The starting design is a 66-residue helical minibinder that lays its first and third helices against a mostly helical face of a HEAT repeat-containing protein from Marinilabiliaceae. The target sequence may be just one domain of that protein.

Target: MNGEVEYFYDMNEEELFQKIESCNSKQQALFLAGHIAKNKPLIELIFALMEDPKHKKAWKAAWVLDHIYQDNPNLINTYVNKMINLFMLSDNDSTRRILGKLLSFYDITEKVDGNFVNTCFDLLQHESVAVAVKVHAMQLLFNISQTYPELRAELKLIIEEQTNNNTIAFKARAKRLLRKL

Starting design: MSPFLRRRIERYARIFPALYKKLSPEDRAEYEKLEAEFEEKPDEGFTIAEIARFSALVVRFLEAAQ

The predicted pose of the binder on its target:
């Protein structure tokens, strides 16, 4: 800070967007996340920002949300349904990666439907999808398969098919999940 | 039918007609029932159980190729 006290009390959606977009480092994102975490209306505004079509490239909002989660998950627990919807609607790989990670920490099986499962399979199999998104898609499918074991055989075959020509991160997650499938 | 389900069906479609004859009568009947249900449903509202049934049939198609 430049010695002025920064007030977040009456910040609107566009003002919050500008502050988030000005973050260029983890330290800046953590600082902003800390201030937002202390003001629940600003947490609501982060979700409104991500839902707004004019800000569909605002992946930094999800990045700030991830930092809020890491510091105090209790502030985020009531937004699981919003995160599910944003995950399903997002066409931004960075946003989808971050939301996929966050959702993997919750038992969402009773909150999602077959379209969610189809989306996760499609993401995992689509050649243009970023590997980090695929990693979280396979984890989400694994989590759901604990209740719906009929999914496990297809998931296993898809993971095995993709492991040979993939990143170390993909292989590491795949190895852990295949032992349990 | 949702776009994601349609893409999954299309992804398997290249091999499905060739393998359909290898399915048991019970599995063929289950597939035909599930396909009719999917054709009549709106683009959303599929349950996980319905998709899990489709997933299990996909695996049986692939195993029948062996």
């Amino acid at each position: 800070m430049n010695g002025e006290v920064e007030y977040f009390y009456d910040m609107n959606e566009e003002e919050l967007f500008q502050k988030i977009e000005s973050c260029n480092s983890k330290q800046q994102a953590l600082f902003l996340a800390g201030h937002i975490a202390k003001n629940k209306p600003l947490i609501e505004l982060i979700f409104a920002l991500m839902e707004d079509p004019k800000h569909k490239k605002a992946w930094k909002a999800a990045w700030v949300l991830d930092h809020i989660y890491q510091d105090n998950p209790n502030l985020i627990n009531t937004y699981v349904n919003k995160m599910i919807n944003l995950f399903m609607l997002s066409d931004n790989d960075s946003t989808r990666r971050i939301l996929g990670k966050l959702l993997s920490f919750y038992d969402i099986t009773e909150k999602v439907d077959g379209n969610f499962v189809n989306t996760c399979f499609d993401l995992l199999q689509h050649e243009s999808v970023a590997v980090a998104v695929k990693v979280h898609a396979m984890q989400l499918l694994f989590n759901i398969s604990q209740t719906y074991p009929e999914l496990r055989a297809e998931l296993k075959l898809i993971i095995e098919e993709q492991t040979n020509n993939n990143t170390i991160a993909f292989k590491a997650r795949a190895k852990r999940l295949l032992r349990k499938l | 039918m949702s776009p994601f389900l349609r893409r999954r069906i299309e992804r398997y479609a290249r091999i499905f007609p060739a393998l359909y004859k290898k399915l048991s009568p019970e599995d063929r009947a289950e597939y035909e029932k599930l396909e009719a249900e999917f054709e009549e449903k709106p683009d959303e509202g599929f349950t996980i159980a319905e998709i899990a049934r489709f997933s299990a049939l996909v695996v049986r198609f692939l195993e029948a190729a062996q």

Nothing here has been measured: every structure and every effect on binding is a computational prediction.

The binder's first helix meets a largely polar patch. Phe4 and Leu5 lie against target Asn118, Arg7 and Arg11 form salt bridges with target Asp122, and Arg8 and Tyr12 both reach target Glu154. On the third helix, Ile48 sits among target Val112, Asp113, Val117, Ile144 and Tyr148, while Ile51, Ala52, Ser55, Val58 and Val59 continue along the surface. In the loop before that helix, Phe46 makes a backbone-to-backbone hydrogen bond with target Gly114.

Each round applies changes to the best binder so far, the incumbent, and is compared with it.

Round 1 tries Ile48Val, which ranks about level with the starting design. Valine, shorter by one carbon, no longer reaches target Ile144 but keeps the other neighbours, and binder Ala52 comes into contact with target Tyr148. The site seems to accept either branched side chain. The starting design remains the incumbent.

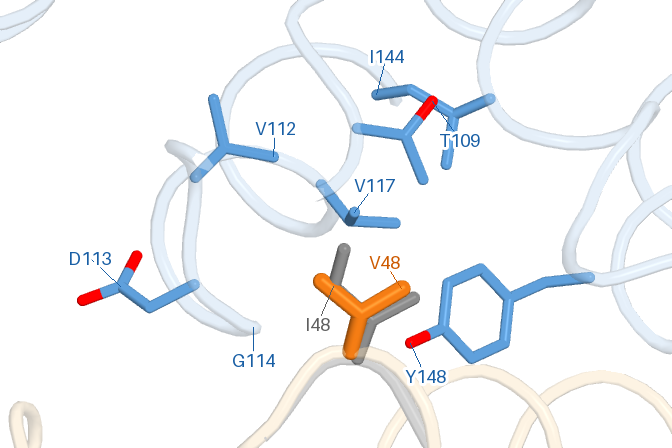
Ile48Val, with the old side chain in gray, the new one in orange and target residues, including Val112, Val117, Ile144 and Tyr148, in blue. The close-ups each come from a single predicted structure, whose polar contacts are dashed; only those that persist from model to model count as bonds in the text.

In round 2, Phe4Trp/Leu19Val/Leu23Val is predicted to improve binding. Tryptophan stays against target Asn118 and Thr119 and adds a hydrogen bond to Thr119; its indole NH is a donor that a phenyl ring lacks. It leaves target Asp122, where binder Arg7 now packs, and binder Asp43 gains a backbone hydrogen bond to target Asn115. Positions 19 and 23 make no lasting contact with the target, so Trp4 is the likeliest cause, though it is not tested alone. All three changes carry forward.

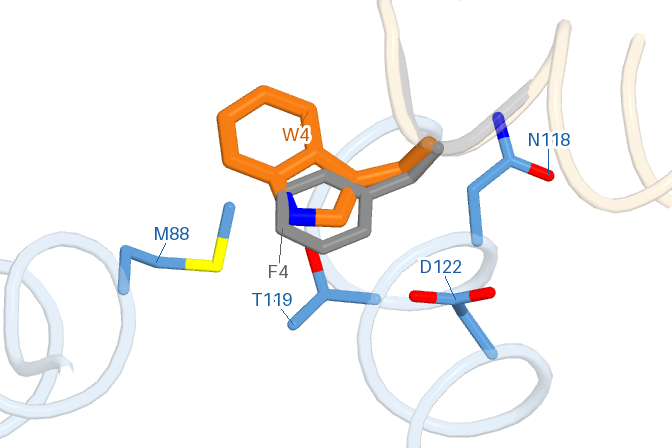
Phe4Trp beside target Met88, Asn118, Thr119 and Asp122.

Round 3 makes the single change Ala56Ser, for a predicted gain. Both side chains only graze target Glu150, and the new contact lies elsewhere, between binder Phe46 and target Asn115. A hydroxyl may suit the edge of an acidic patch better than a methyl group, but the contacts do not really explain the result. Ser56 joins the incumbent.

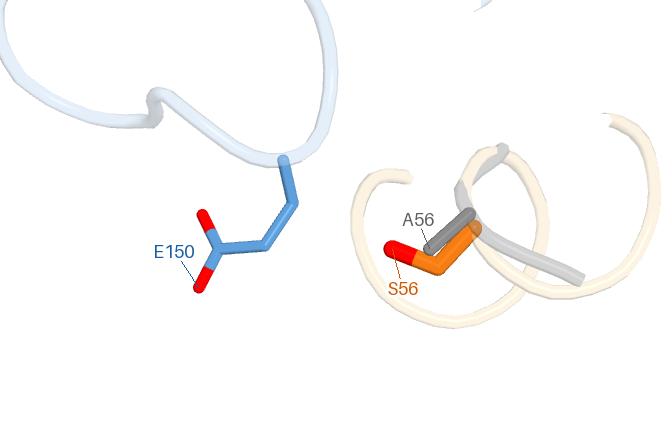
Ala56Ser next to target Glu150.

Arg7His/Ile51Pro/Leu62Arg, in round 4, is predicted to destabilize the complex severely. His7 replaces the salt bridge to target Asp122 with a hydrogen bond, and Pro51 loses target Asn118, while Arg62 gains a salt bridge to target Glu161. Proline has no backbone NH to give to a helix, so it may distort the third helix where it meets the target. That is a plausible cause, but the three effects cannot be separated. None of the changes is kept.

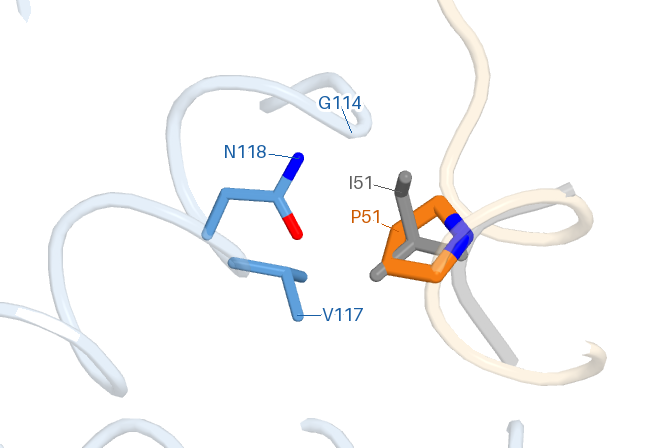
Ile51Pro with target Gly114, Val117 and Asn118.

Round 5 tests Ile51Val alone, and the predicted loss is large. Valine still touches target Gly114, Val117 and Asn118, but binder Arg8 stops packing against Asn118, and binder Ser2 and Asp43 lose their hydrogen bonds to target Asn115. Isoleucine's extra carbon may help seat the surrounding interface. The same trim that is tolerated at position 48 is costly here, and Ile51 stays.

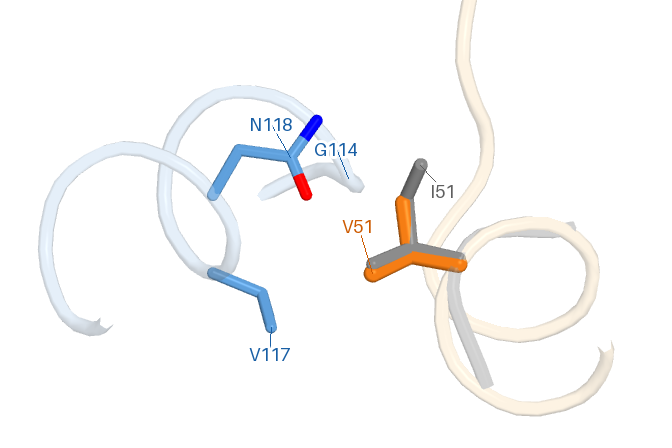
Ile51Val facing target Gly114, Val117 and Asn118.

With Glu35Val/Glu44Lys/Ile48Val, round 6 ranks better. Val48 again gives up target Ile144, position 35 has no settled target contact, and position 44 only brushes target Asn115. Binder Trp4 trades target Asp122 for Asn115, and binder Val59 loses target Leu157. Since Ile48Val alone is neutral in the starting design, the gain may come from removing negative charge from a binder that faces several acidic residues, though no contact demonstrates this. This design becomes the incumbent.

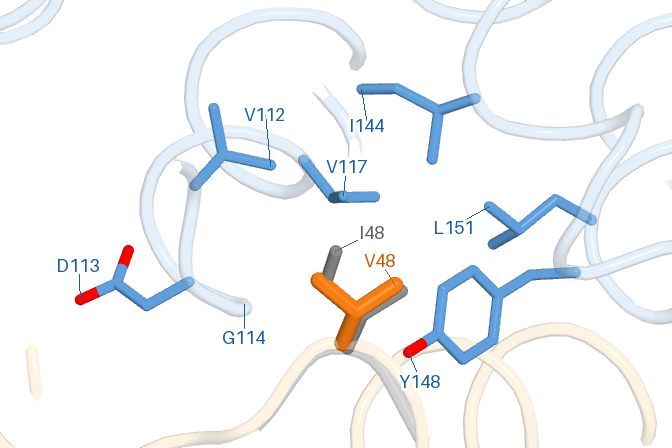
Ile48Val among target Val112, Val117, Ile144, Tyr148 and Leu151.

Round 7, Leu5Ile/Ser55Ala/Glu63Arg, leaves predicted binding essentially unchanged. Ala55 gives up the serine's hydrogen bond to target Glu154 and its contact with Leu151, Ile5 draws back from target Asn118, and position 63 stays marginal. Binder Trp4 loses target Met88 and Asn115, while binder Ser2 moves its hydrogen bond from Asn115 to target Asp122, which binder Pro3 now touches. These new contacts may offset the lost ones. The incumbent stands.

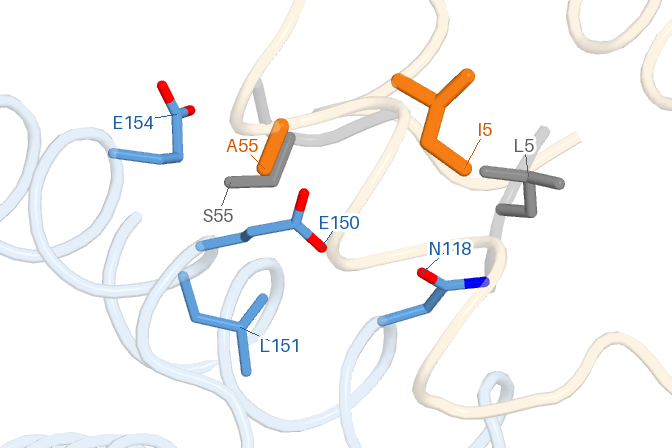
Ser55Ala and Leu5Ile with target Asn118, Glu150, Leu151 and Glu154.

In round 8, Pro3Ser/Leu5Ile/Ile51Val makes the design far less likely to bind, by the model. Positions 5 and 51 keep their target neighbours, and position 3 has no regular partner either way. However, binder Ser2 and Trp4 both lose hold of target Asn115. Round 5 makes Val51 the leading suspect, and the set is dropped.

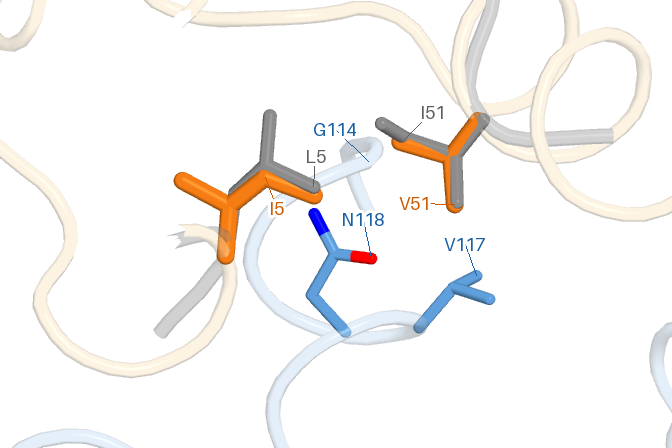
Ile51Val and Leu5Ile near target Gly114, Val117 and Asn118.

Round 9 combines Leu5Ile/Ala13Val/Ala18Lys and is predicted to impair binding. Ile5 still rests on target Asn118, and positions 13 and 18 stay out of steady contact. Binder Ser2 and Trp4 lose target contacts, but those also disappear in round 7 at no net cost. Isoleucine and valine branch close to the backbone and favor helices less than the residues they replace, which might unsettle the first helix. The changes are not kept.

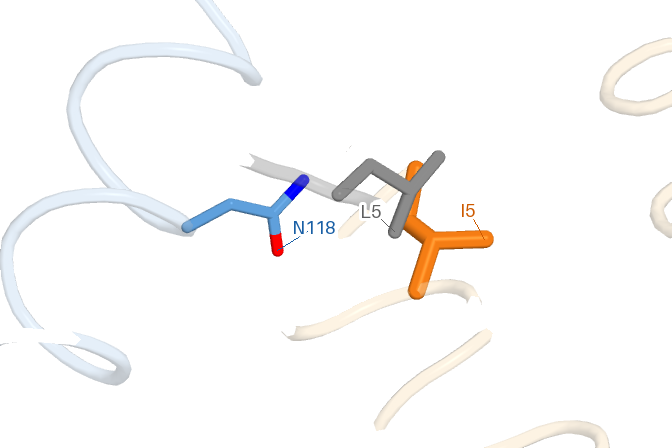
Leu5Ile beside target Asn118.

Ser2Phe, in round 10, ranks far worse. Serine's hydrogen bond to target Asn115 goes, and the phenyl ring finds no stable partner. Nearby, binder Trp4 loses target Met88 and Asn115 along with its hydrogen bond to Thr119. A serine just before a helix often caps it, so Ser2 may help organize the turn that presents Trp4. Serine is retained.

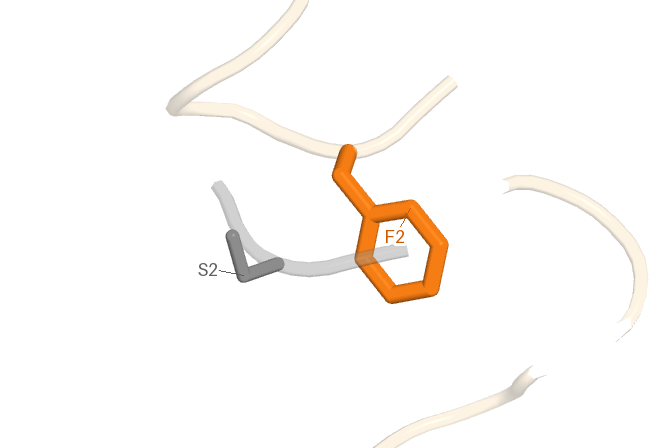
Ser2Phe, with the old binder overlaid on the new pose and no target residue near enough to draw.

Round 11 brings Arg11Lys and a predicted loss. The charge is preserved, yet lysine does not maintain arginine's contact with target Gln125. Binder Arg7 also stops packing against target Asp122, and Trp4 shifts toward that residue. This suggests that the reach or flat shape of the guanidinium group matters beyond its charge. Arg11 stays.

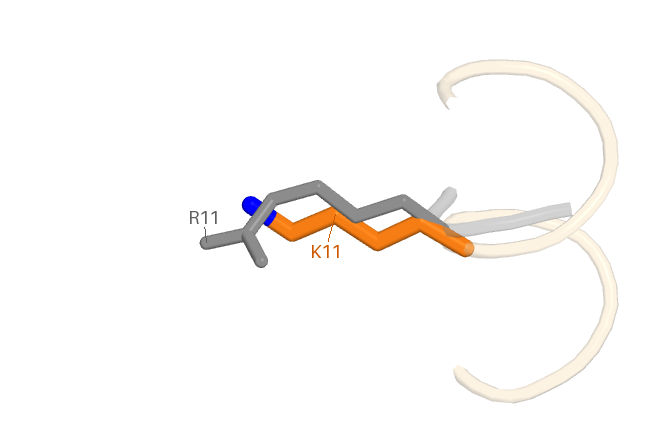
Arg11Lys, with the old binder superposed on the new pose and no target residue within drawing range.

For round 12, Tyr12Glu/Asp43Glu/Phe46Trp is predicted to destabilize the complex greatly. Glu12 loses the tyrosine's hydrogen bonds to target Gln125 and Glu154, and puts an acid where a donor had served an acidic partner. Glu43 and Trp46 both lose target Asn115, although the backbone bond from position 46 to target Gly114 survives. The whole binder shifts, making blame hard to assign. The incumbent is unchanged.

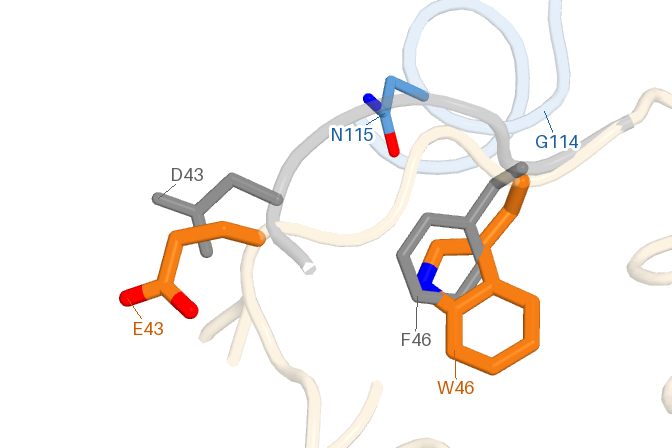
Phe46Trp and Asp43Glu by target Gly114 and Asn115.

Round 13 tries Arg8Glu/Arg11Gln/Ala49Ile, which ranks worse. In the incumbent, Arg8 hydrogen-bonds to target Asn118, lies against Phe121 and forms a salt bridge with Glu154. Glutamate loses all of this and brings a like charge close to Glu154. Gln11 loses target Gln125, while Ile49 gains firmer contact with target Tyr148. Repulsion probably contributes, but round 11 suggests that replacing Arg11 could do so too. The set is discarded.

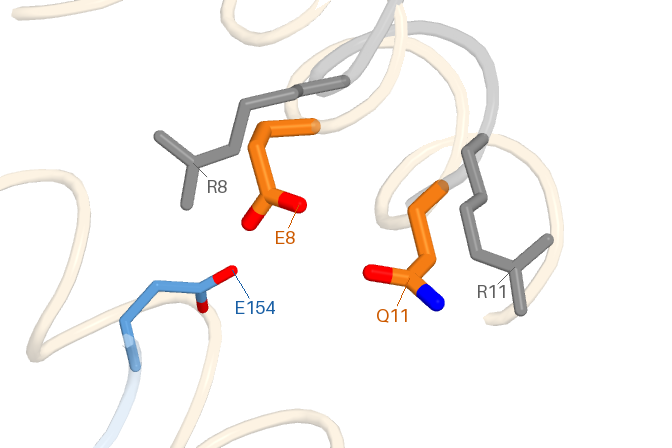
Arg8Glu and Arg11Gln with target Glu154, the old binder overlaid on the new pose.

Ser2Ala/Leu5Ala/Asp43Trp gives a large predicted loss in round 14. Neither Ala2 nor Trp43 keeps a hydrogen bond to target Asn115, and Ala5 scarcely reaches target Asn118. Binder Arg8 also stops packing on Asn118, and the bond from binder Trp4 to target Thr119 breaks, as it does with Ser2Phe. The cost may reflect this combined erosion around the target's asparagines. Nothing carries forward.

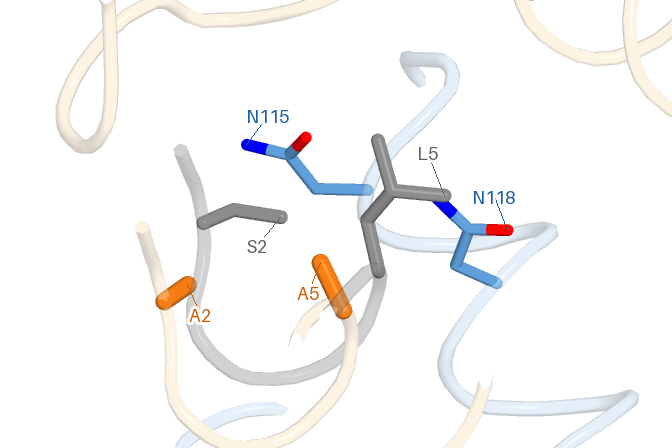
Leu5Ala and Ser2Ala near target Asn115 and Asn118.

In round 15, Arg7Phe/Phe46Pro/Val59Ala ranks on a par with the incumbent. Phe7 exchanges the salt bridge for packing against target Asp122 and His126, and Ala59 keeps valine's neighbours, target Ala153 and Glu154. Pro46 preserves the backbone bond to target Gly114 and the contact with Asn115, although binder Asp43 loses its bond there. Proline can still accept a hydrogen bond through its carbonyl, which may be why this loop accommodates it. The changes are not adopted.

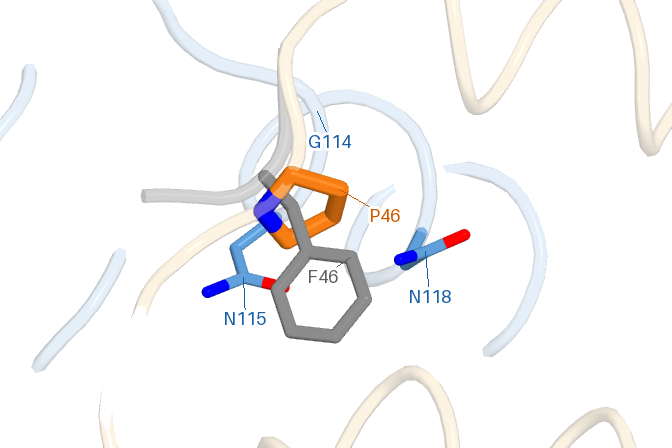
Phe46Pro with target Gly114, Asn115 and Asn118.

Round 16, Trp4Met/Val48Leu/Val58Tyr, is predicted to impair binding sharply. Met4 leaves the tryptophan's site around target Thr119 for Phe121, Asp122 and Gln125, and binder Tyr12 loses its hydrogen bond to Gln125. Leu48 adds target Thr109 and Ile144 to its neighbours, and Tyr58 stays on target Glu154. Losing the indole is a likely cause, though crowding by the two larger residues is also possible. The incumbent holds.

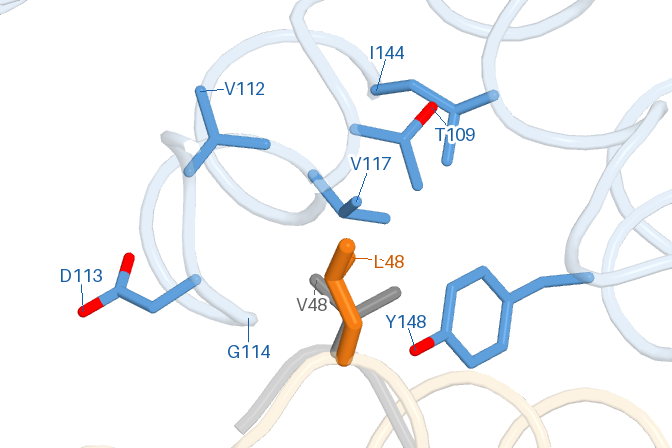
Val48Leu among target Thr109, Val112, Val117, Ile144 and Tyr148.

With Phe46Ile/Ala52Pro/Gln66Arg in round 17, the model finds binding much less likely. Ile46 keeps the backbone bond to target Gly114 but loses Asn115, and Arg66 gains a salt bridge to target Glu160. Pro52 and binder Ser55 both lose target Leu151, while binder Ile51 moves from target Asn118 onto Leu151. As in round 4, a proline may be distorting the third helix, though it is not isolated. These changes are left out.

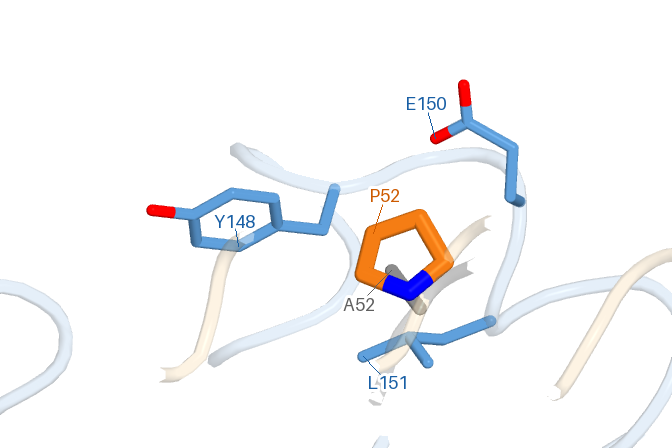
Ala52Pro against target Tyr148, Glu150 and Leu151.

The best design overall is the incumbent from round 6, carrying Phe4Trp/Leu19Val/Leu23Val/Glu35Val/Glu44Lys/Ile48Val/Ala56Ser. It ranks far better than the start, and its interface is predicted with confidence.

Final design: MSPWLRRRIERYARIFPAVYKKVSPEDRAEYEKLVAEFEEKPDKGFTVAEIARFSSLVVRFLEAAQ

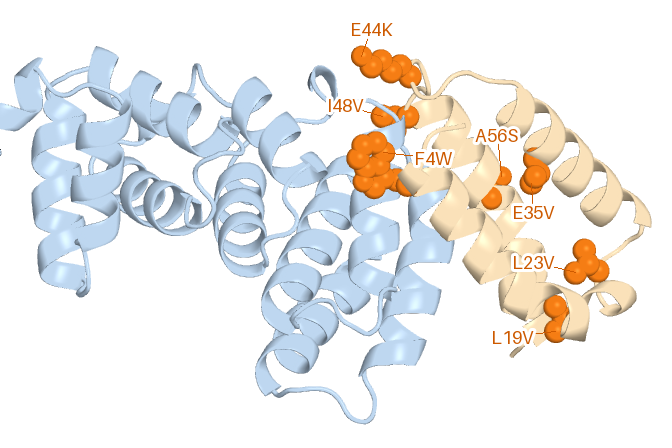
The final complex, with the target in pale blue, the binder in pale orange and side chains that differ from the start as orange spheres.

Against this target, the predictions favor a first helix that offers hydrogen-bond donors and positive charge. That means tryptophan at binder position 4 to cover target Asn118 and bond to Thr119, with the small, polar Ser2 just ahead of it. Binder Arg8 and Tyr12 engage target Glu154, and arginine is preferred to lysine at position 11, against target Gln125.

On the third helix, the predictions favor isoleucine at position 51, over target Gly114, Val117 and Asn118, and either isoleucine or valine at 48. Serine is preferred to alanine at 56, for unclear reasons. Binder positions 7, 46, 55 and 59 each tolerate a substitution, though only tested in combination, and the backbone bond from 46 to target Gly114 persists with every side chain tried.

The clearest things to avoid are shortening Ile51 and putting a bulky ring in place of Ser2. The combined changes also argue against proline within the third helix, acids at binder positions 8 and 12, and removing Trp4. In the designs tried, a new salt bridge at the edge of the site is not enough to offset a predicted loss when the centre of the interface is also disturbed.